The binder studied here covers a patch of loops and short stretches of strand on a Cupin 2 conserved barrel domain protein from Synergistales. This surface mixes charged side chains, aromatic rings and exposed backbone, and the 71-residue minibinder lays two helices across it. All structures and outcomes below are computed predictions, not measurements.

Target sequence: MIVKATEQHKVKREALRGGVGSALFGYVVSPGEGREGSRFQMVARIEIEPGASIGYHAHESDEEIYIILSGEGIYNDNGIETRVRPGDTAIAFRGESHGIRNAGDDTLVFWAIIAA

Starting binder sequence: SKLERLEKELKFIQAFYKFLNKQYAEAQEKLQKDPNNKYAKRVIRVLMRLMDAVEKLLMKVEEEAEKEKNQ

Computed backbone of the complex, before any changes:
């Protein structure tokens, strides 16, 4: 299955997980709309403008990967903040918590994948 | 019109989702200040379940509104 970049379902979410500002999602696999039997719960390209964030939150029954495409961010890894750059991969395994903020001057762009 | 009704519903659900996310942040802050706060842990679990359900509803209403635009 191929989802063309122009076919992504675009939505904007404000104050996600108590974060600042908004995040623009381009869904490839939308929450609740995954293929039967698939472990993928969400696949989306996410854009966060300077100063915006996704708030710190837990993954109790799933796990999430962020793959950084462009821009720079500060990733909160179970309470420890670390800078992330293009090419970096951040993983919150089941039972872990994470968040991310755009501390740079350019749009922070990353892929997010949730598996259960 | 059907589209106008759907867009009103969408605005309401979006505002509610934003409110839930704000409540989640408040409970998370309490838990970070006191990791033994059992009430905050329970509130977080309930809010996560509610936010998941509301997000699924958002996706359905957004999809329905998109279909109506394209008719």
């Amino acid at each position: 299955m191929i989802v063309k970049a122009t076919e992504q379902h675009k939505v904007k979410r404000e104050a996600l997980r108590g974060g600042v500002g908004s995040a623009l999602f381009g869904y490839v696999v939308s929450p609740g709309e995954g293929r039967e039997g698939s472990r993928f719960q969400m696949v989306a390209r996410i854009e966060i403008e300077p100063g915006a964030s996704i708030g710190y939150h837990a993954h109790e029954s799933d796990e999430e990967i962020y793959i950084i495409l462009s821009g720079e961010g500060i990733y909160n890894d179970n309470g420890i903040e670390t800078r992330v750059r293009p090419g970096d991969t951040a993983i919150a395994f089941r039972g872990e918590s994470h968040g991310i903020r755009n501390a740079g001057d350019d749009t922070l762009v990353f892929w997010a994948i949730i598996a259960a | 019109s059907k589209l106008e009704r759907l867009e009103k519903e969408l605005k309401f659900i979006q505002a509610f989702y934003k409110f839930l996310n704000k409540q989640y942040a408040e409970a998370q802050e309490k838990l970070q200040k006191d990791p033994n706060n059992k009430y905050a842990k329970r509130v977080i679990r309930v809010l996560m379940r509610l936010m998941d359900a509301v997000e699924k509803l958002l996706m359905k209403v957004e999809e329905e509104a998109e279909k109506e635009k394209n008719q």

Binder helix 1 follows the target segment from R13 to G18 and reaches target Y56, H57 and A58. Helix 2 meets target R13, R17, Y27 and the loop from S30 to E33. Every edit is to the binder, and each trial is built on and compared with the current lead, initially the starting design.

Trial 1 is Q28N+L58K. Q28 in helix 1 rests against target Y56, and L58 in helix 2 against target R13. How would you characterise the impact on the bound state?

Result: It is predicted to be destabilised, and the edits are dropped. No reliable pose emerges, so contacts cannot say why. Shorter reach at 28 or a positive charge beside target R13 could be responsible.

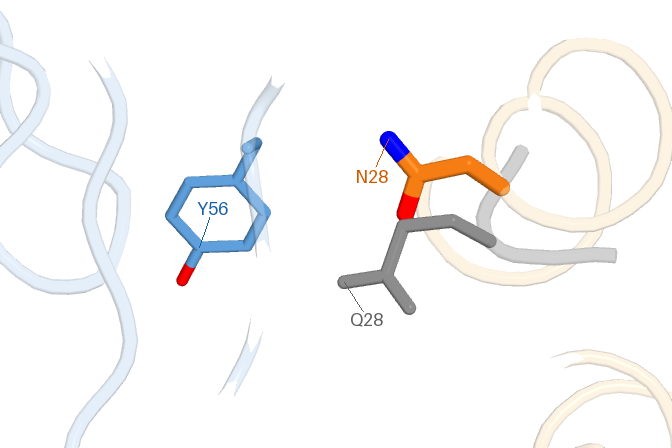
Q28N near target Y56, with the old side chain gray, the new one orange and the target blue. These views use one predicted model apiece and draw its polar contacts as dashes; some don't hold up in repeat predictions, and the text doesn't count them.

Trial 2 is M48S, shortening a helix 2 residue that lies against target R17. Would you expect it to raise or lower binding?

Result: Neither; predicted binding is about unchanged, and the current lead stays. Serine only grazes target R17, suggesting that the methionine's packing contributes little.

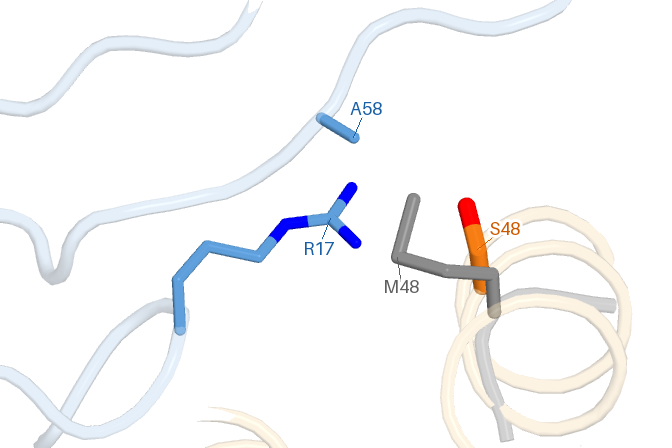
M48S with target R17 and A58.

Trial 3 is A25Q+K56Y. A25 in helix 1 touches target G18, and K56 in helix 2 touches target G32. Is binding impaired?

Result: Yes, the prediction is impaired binding, and neither edit is kept. The variant cannot be placed with confidence. Both positions face loop glycines, where added bulk may fit poorly.

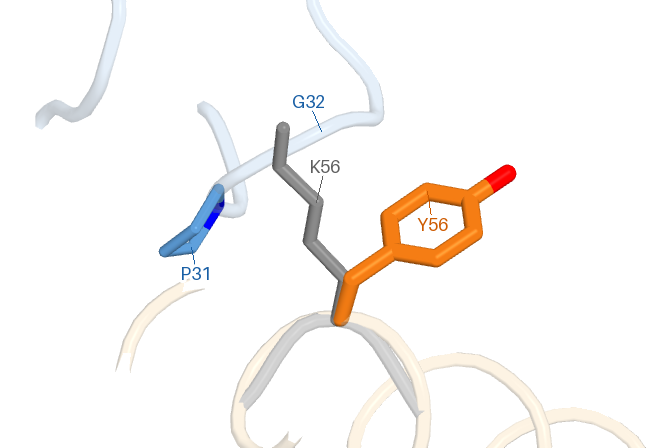
K56Y, overlaid on the earlier design's pose, with target P31 and G32.

Trial 4 is K56I+E63K, both in helix 2. K56 contacts target G32, while E63 sits near the similarly negative target E33. What is the effect on binding?

Result: Positive, as computed, and this becomes the current lead. I56 nestles against target P31 and G32. K63 forms a salt bridge with target E33, hydrogen bonds to target S30 and leans on target H9. Turning repulsion into attraction plausibly helps, as may nonpolar packing on proline, but their shares cannot be separated.

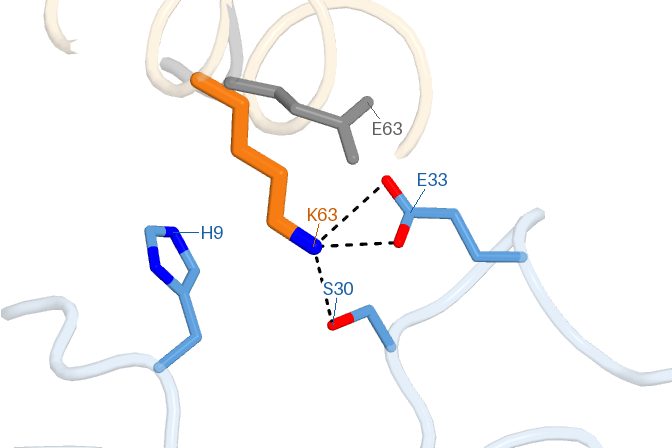
E63K with target H9, S30 and E33.

Trial 5 is M51D+L58I. In helix 2, M51 brushes target R17 and L58 lies against target R13. What happens to the bound state?

Result: It is predicted to be greatly destabilised, with no dependable pose, and the edits are discarded. Aspartate might seem a partner for arginine, but it is poor at sustaining a helix, and branched isoleucine may fit differently from leucine. Either could explain the loss.

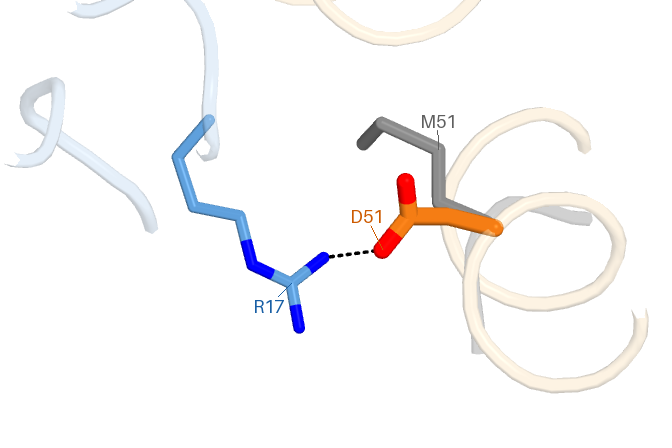
M51D with target R17.

Trial 6 is Y24K+E55M. Y24 in helix 1 lies against target R17 and H57. E55 in helix 2 hydrogen bonds to target Y27 and touches target P31. Should binding rise or fall relative to the current lead?

Result: It is expected to fall sharply, so the current lead stands. There is no trustworthy pose to inspect. Trading a ring for a positive charge beside target R17 is a plausible cause, though E55M may contribute.

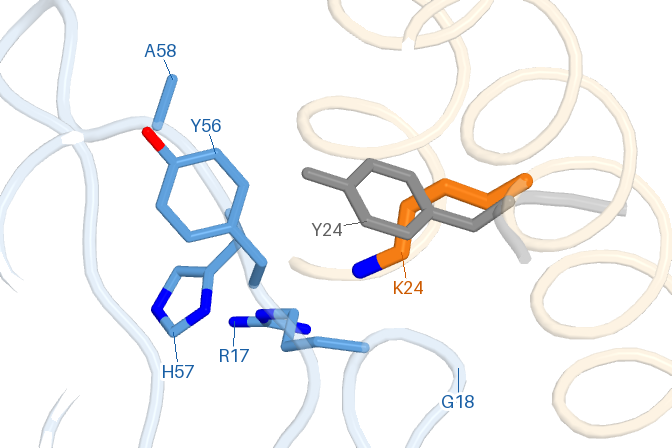
Y24K, overlaid on the earlier design's pose, with target R17, G18, Y56, H57 and A58.

Trial 7 is E55R+I56A. E55 engages target Y27 and P31, while I56 covers target P31 and G32. Does this pair impair binding?

Result: Yes, severely in the prediction, and it is set aside. With no clear pose, reasons are tentative: arginine may be repelled by nearby target arginines, and alanine offers the loop less surface.

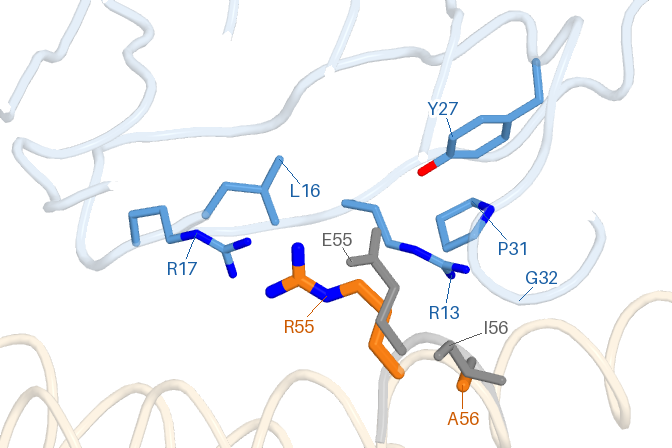
E55R+I56A, overlaid on the earlier design's pose, with target R13, R17, Y27, P31 and G32.

Trial 8 is Y17G+E55V. Y17 in helix 1 rests on target L16, and E55 meets target Y27 and P31. Which word describes the effect on binding?

Result: Negative, by a large predicted margin, and the edits are dropped. No convincing pose is found. Glycine removes a whole side chain, and both new residues are weaker helix formers, which may unsettle the binding face.

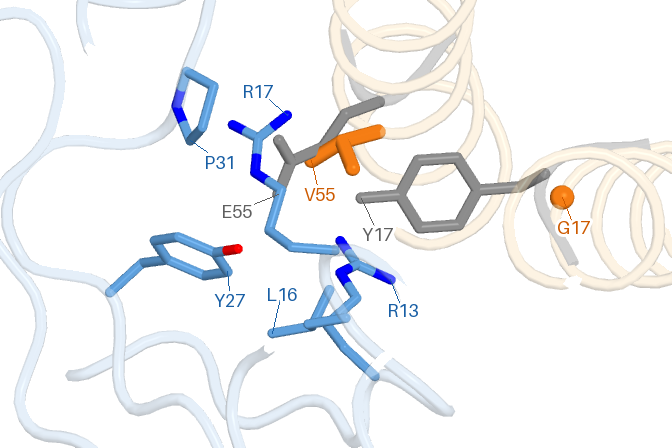
Y17G+E55V with target R13, L16, R17, Y27 and P31.

Trial 9 is Y17M+E55L, again replacing the tyrosine on target L16 and the glutamate on target Y27 and P31. How does the bound state respond?

Result: Its computed stability is essentially unaltered, and the current lead stays. M17 makes no lasting contact, and L55 keeps only the packing on target P31. Binder N21 and Y24 gain hydrogen bonds to the backbones of target G18 and Y56, respectively, perhaps compensating. Neither original side chain appears indispensable.

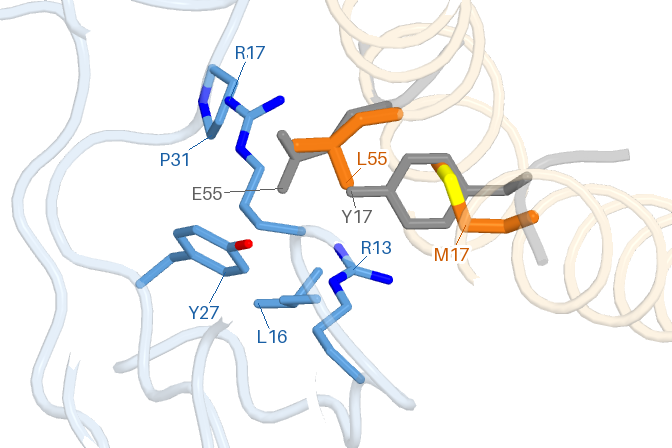
Y17M+E55L with target R13, L16, R17, Y27 and P31.

Trial 10 is A25G, removing the methyl group from a helix 1 residue that sits against target G18. Would this raise or lower binding?

Result: Raise it greatly, according to the prediction, and this becomes the current lead. G25 only skims target R17 and G18. Elsewhere, binder Y17 gains packing on target R13, K18 gains packing on target E14, and N21 adds a hydrogen bond to target R17, although binder D52 loses its salt bridge to that arginine. Removing the methyl probably lets helix 1 settle more snugly along the loop.

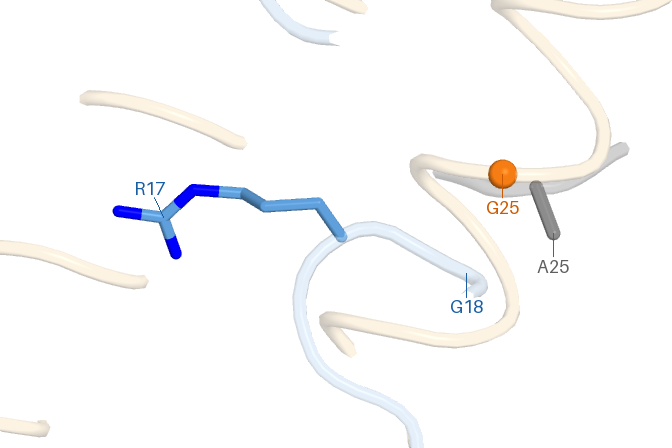
A25G with target R17 and G18.

Trial 11 is Y24F+M48S. Y24 contacts target R17 and H57 and hydrogen bonds to the backbone of target A58, while M48 touches target R17. Is binding impaired?

Result: No, it is predicted to be preserved, though the edits are not adopted. F24 retains the ring's packing without the hydrogen bond, and S48 hardly reaches target R17. Binder Y17 leaves target L16, and N21 loses its added bond to target R17. The hydroxyl at 24 seems dispensable.

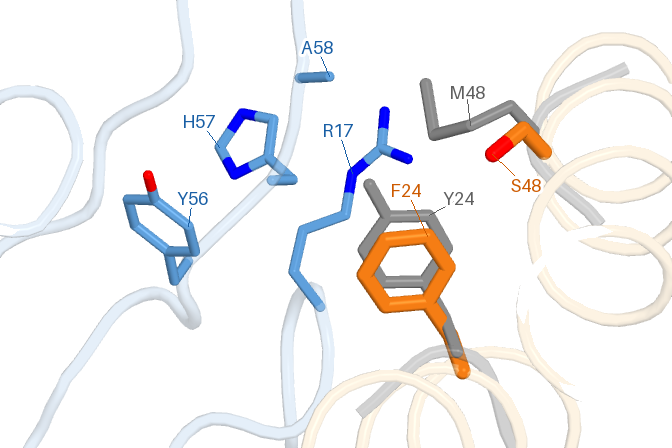
Y24F+M48S with target R17, Y56, H57 and A58.

Trial 12 is Y24V, putting a small branched side chain where tyrosine meets target R17, H57 and A58. What is the effect?

Result: Negative, and strongly so in the model, so Y24 stays. Valine reaches target R17 but neither H57 nor A58. Binder Y17 and N21 lose the same contacts as in trial 11, which points to the missing ring and its packing on target H57 as the likely cause.

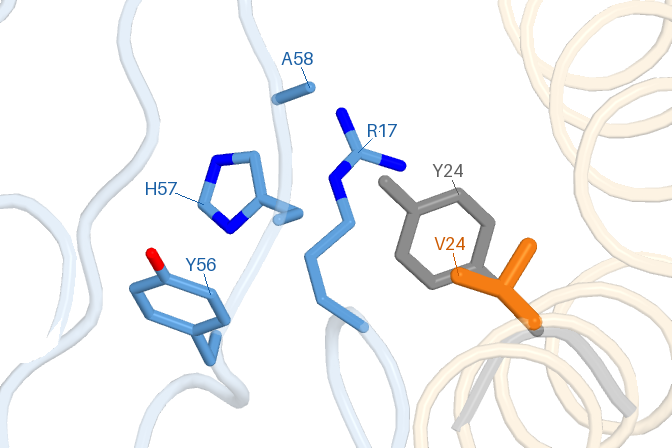
Y24V with target R17, Y56, H57 and A58.

Trial 13 is G25Q+Q28Y. G25 lightly touches target R17 and G18, and Q28 rests on target Y56. How would you describe the impact on the bound state?

Result: It is heavily destabilised in the prediction, and the pair is dropped. Q25 presses on target G18 and Y28 on target Y56. Binder Y24 gains a hydrogen bond to the backbone of target Y56, and the D52 salt bridge returns, but binder K18, N21 and K22 lose contacts with target E14, R17 and A15, respectively. This partial reversal of trial 10 suggests that bulk at 25 displaces the helix, though Q28Y may share the blame.

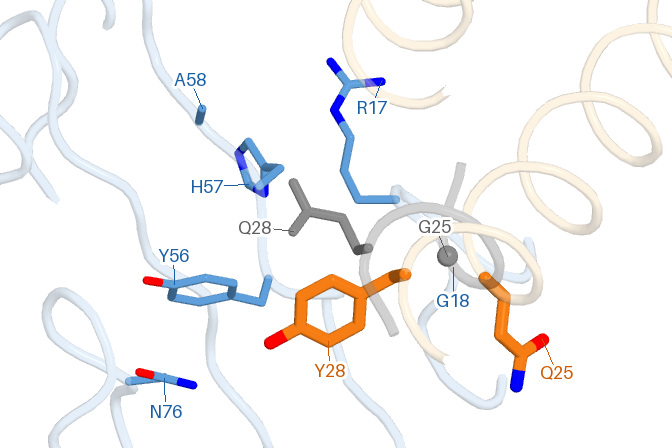
G25Q+Q28Y with target R17, G18, Y56, H57, A58 and N76.

Trial 14 is K18R+M48Q. K18 in helix 1 lies along target E14 and forms a salt bridge with it, while M48 contacts target R17. Should binding go up or down?

Result: Neither; modelled binding is about the same, and the current lead remains. R18 preserves the packing and salt bridge, so either positive residue seems to serve. Q48 hydrogen bonds to target R17, while binder N21 loses a bond to that residue and Y17 leaves target L16.

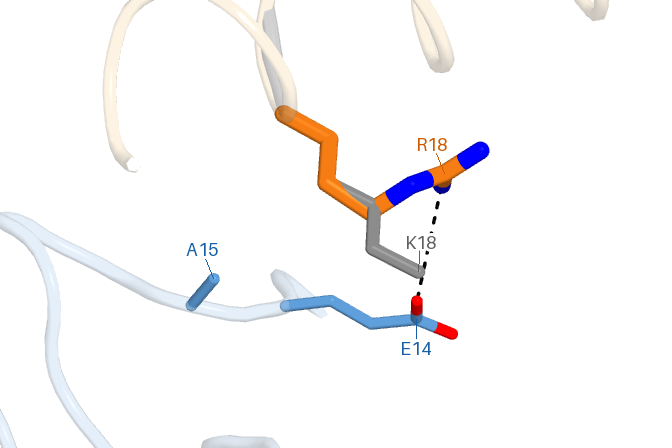
K18R with target E14 and A15.

Trial 15 is G25D+M59T. G25 skims target R17 and G18, and M59 in helix 2 lies against target H9, Y27 and S30. Does binding suffer?

Result: Yes, predicted binding drops steeply, and neither edit is kept. D25 meets target G18, and T59 makes only glancing contacts. Binder Y17, K18 and N21 lose their gains from trial 10, while Y24, M48 and D52 pick up contacts with target Y56, H57 and R17, respectively. Crowding at 25 is again a suspect, but polar threonine could also cost something.

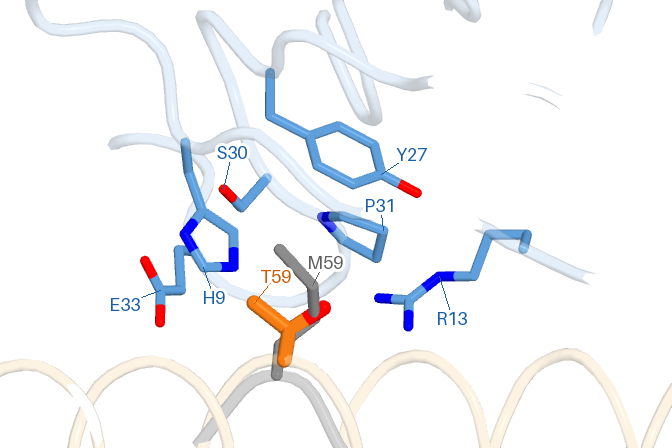
M59T with target H9, R13, Y27, S30, P31 and E33.

Trial 16 is M48S+M59V, replacing one methionine on target R17 and another on target H9, Y27 and S30. What verdict sums up the effect on binding?

Result: Positive, as predicted, and both edits enter the current lead. S48 and V59 touch the target only lightly. Binder E62 gains a hydrogen bond to target H9, while N21 loses one to target R17. Since M48S is neutral in earlier settings, a compact nonpolar valine may be helping helix 2 settle, but M59V is not tested alone.

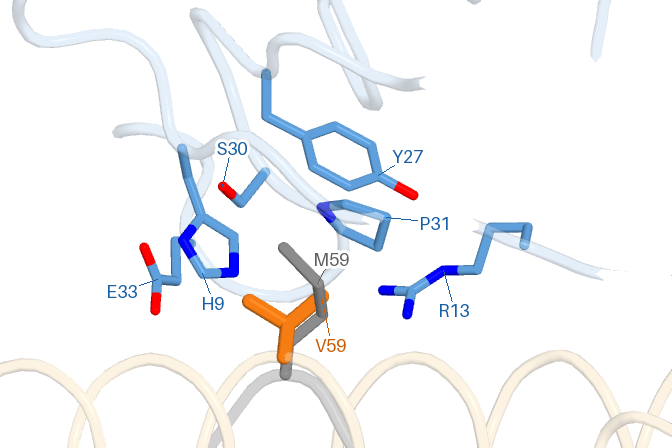
M59V with target H9, R13, Y27, S30, P31 and E33.

Trial 17 is E62Q. This helix 2 glutamate contacts target H9 and V11, hydrogen bonds to that histidine and forms a salt bridge with target R13. How is the bound state affected?

Result: It is computed to be greatly destabilised, so E62 stays. Q62 keeps the packing and bonds to the backbone of target K10, but loses both original polar links. Binder L58 leaves target R13, E55 pairs with that arginine, and V59 gains contact with target Y27. Because glutamine is similar in size, the negative charge at 62 probably matters.

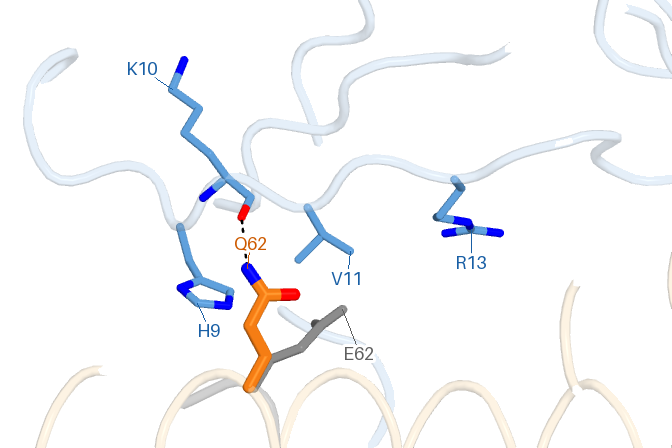
E62Q with target H9, K10, V11 and R13.

Trial 18 is F12G+K22R, both in helix 1. F12 has no consistent target contact, and K22 rests on target A15. Would you expect stronger or weaker binding?

Result: Neither; the prediction is about unchanged, and the edits are not adopted. G12 still lacks a lasting contact and R22 just brushes target A15, suggesting that both positions are peripheral.

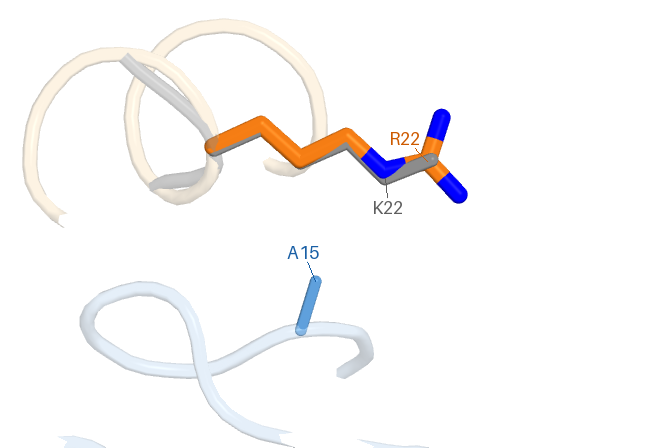
K22R with target A15.

The best design overall comes from trial 16 and carries A25G+M48S+K56I+M59V+E63K. It is predicted to bind far better than the start, with a confidently modelled interface.

Final binder sequence: SKLERLEKELKFIQAFYKFLNKQYGEAQEKLQKDPNNKYAKRVIRVLSRLMDAVEILLVKVEKEAEKEKNQ

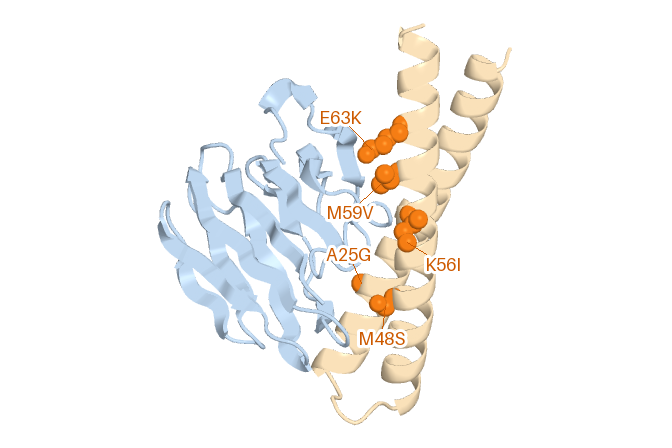
The whole final complex, with the target pale blue, the binder pale orange and side chains that differ from the start as orange spheres.

On binder helix 1, the predictions favor glycine at 25, opposite target G18, and an aromatic ring at 24 against target R17 and H57. Around these sit a positive residue at 18 for target E14, N21 bonding to the target loop's backbone, and Q28 on target Y56. On helix 2, they favor glutamate at 62 for target R13 and H9. Paired edits also support lysine at 63 near target E33, nonpolar isoleucine at 56 on target P31, and compact valine at 59.

Binder position 48 is permissive, and 17 and 55 tolerate methionine and leucine together, although the other pairs involving 55 fare badly. The predictions argue most directly against losing the ring at 24 or the charge at 62. With less certainty, since the edits come in pairs, they also disfavor larger side chains at 25, aspartate at 51 and replacing the leucine at 58.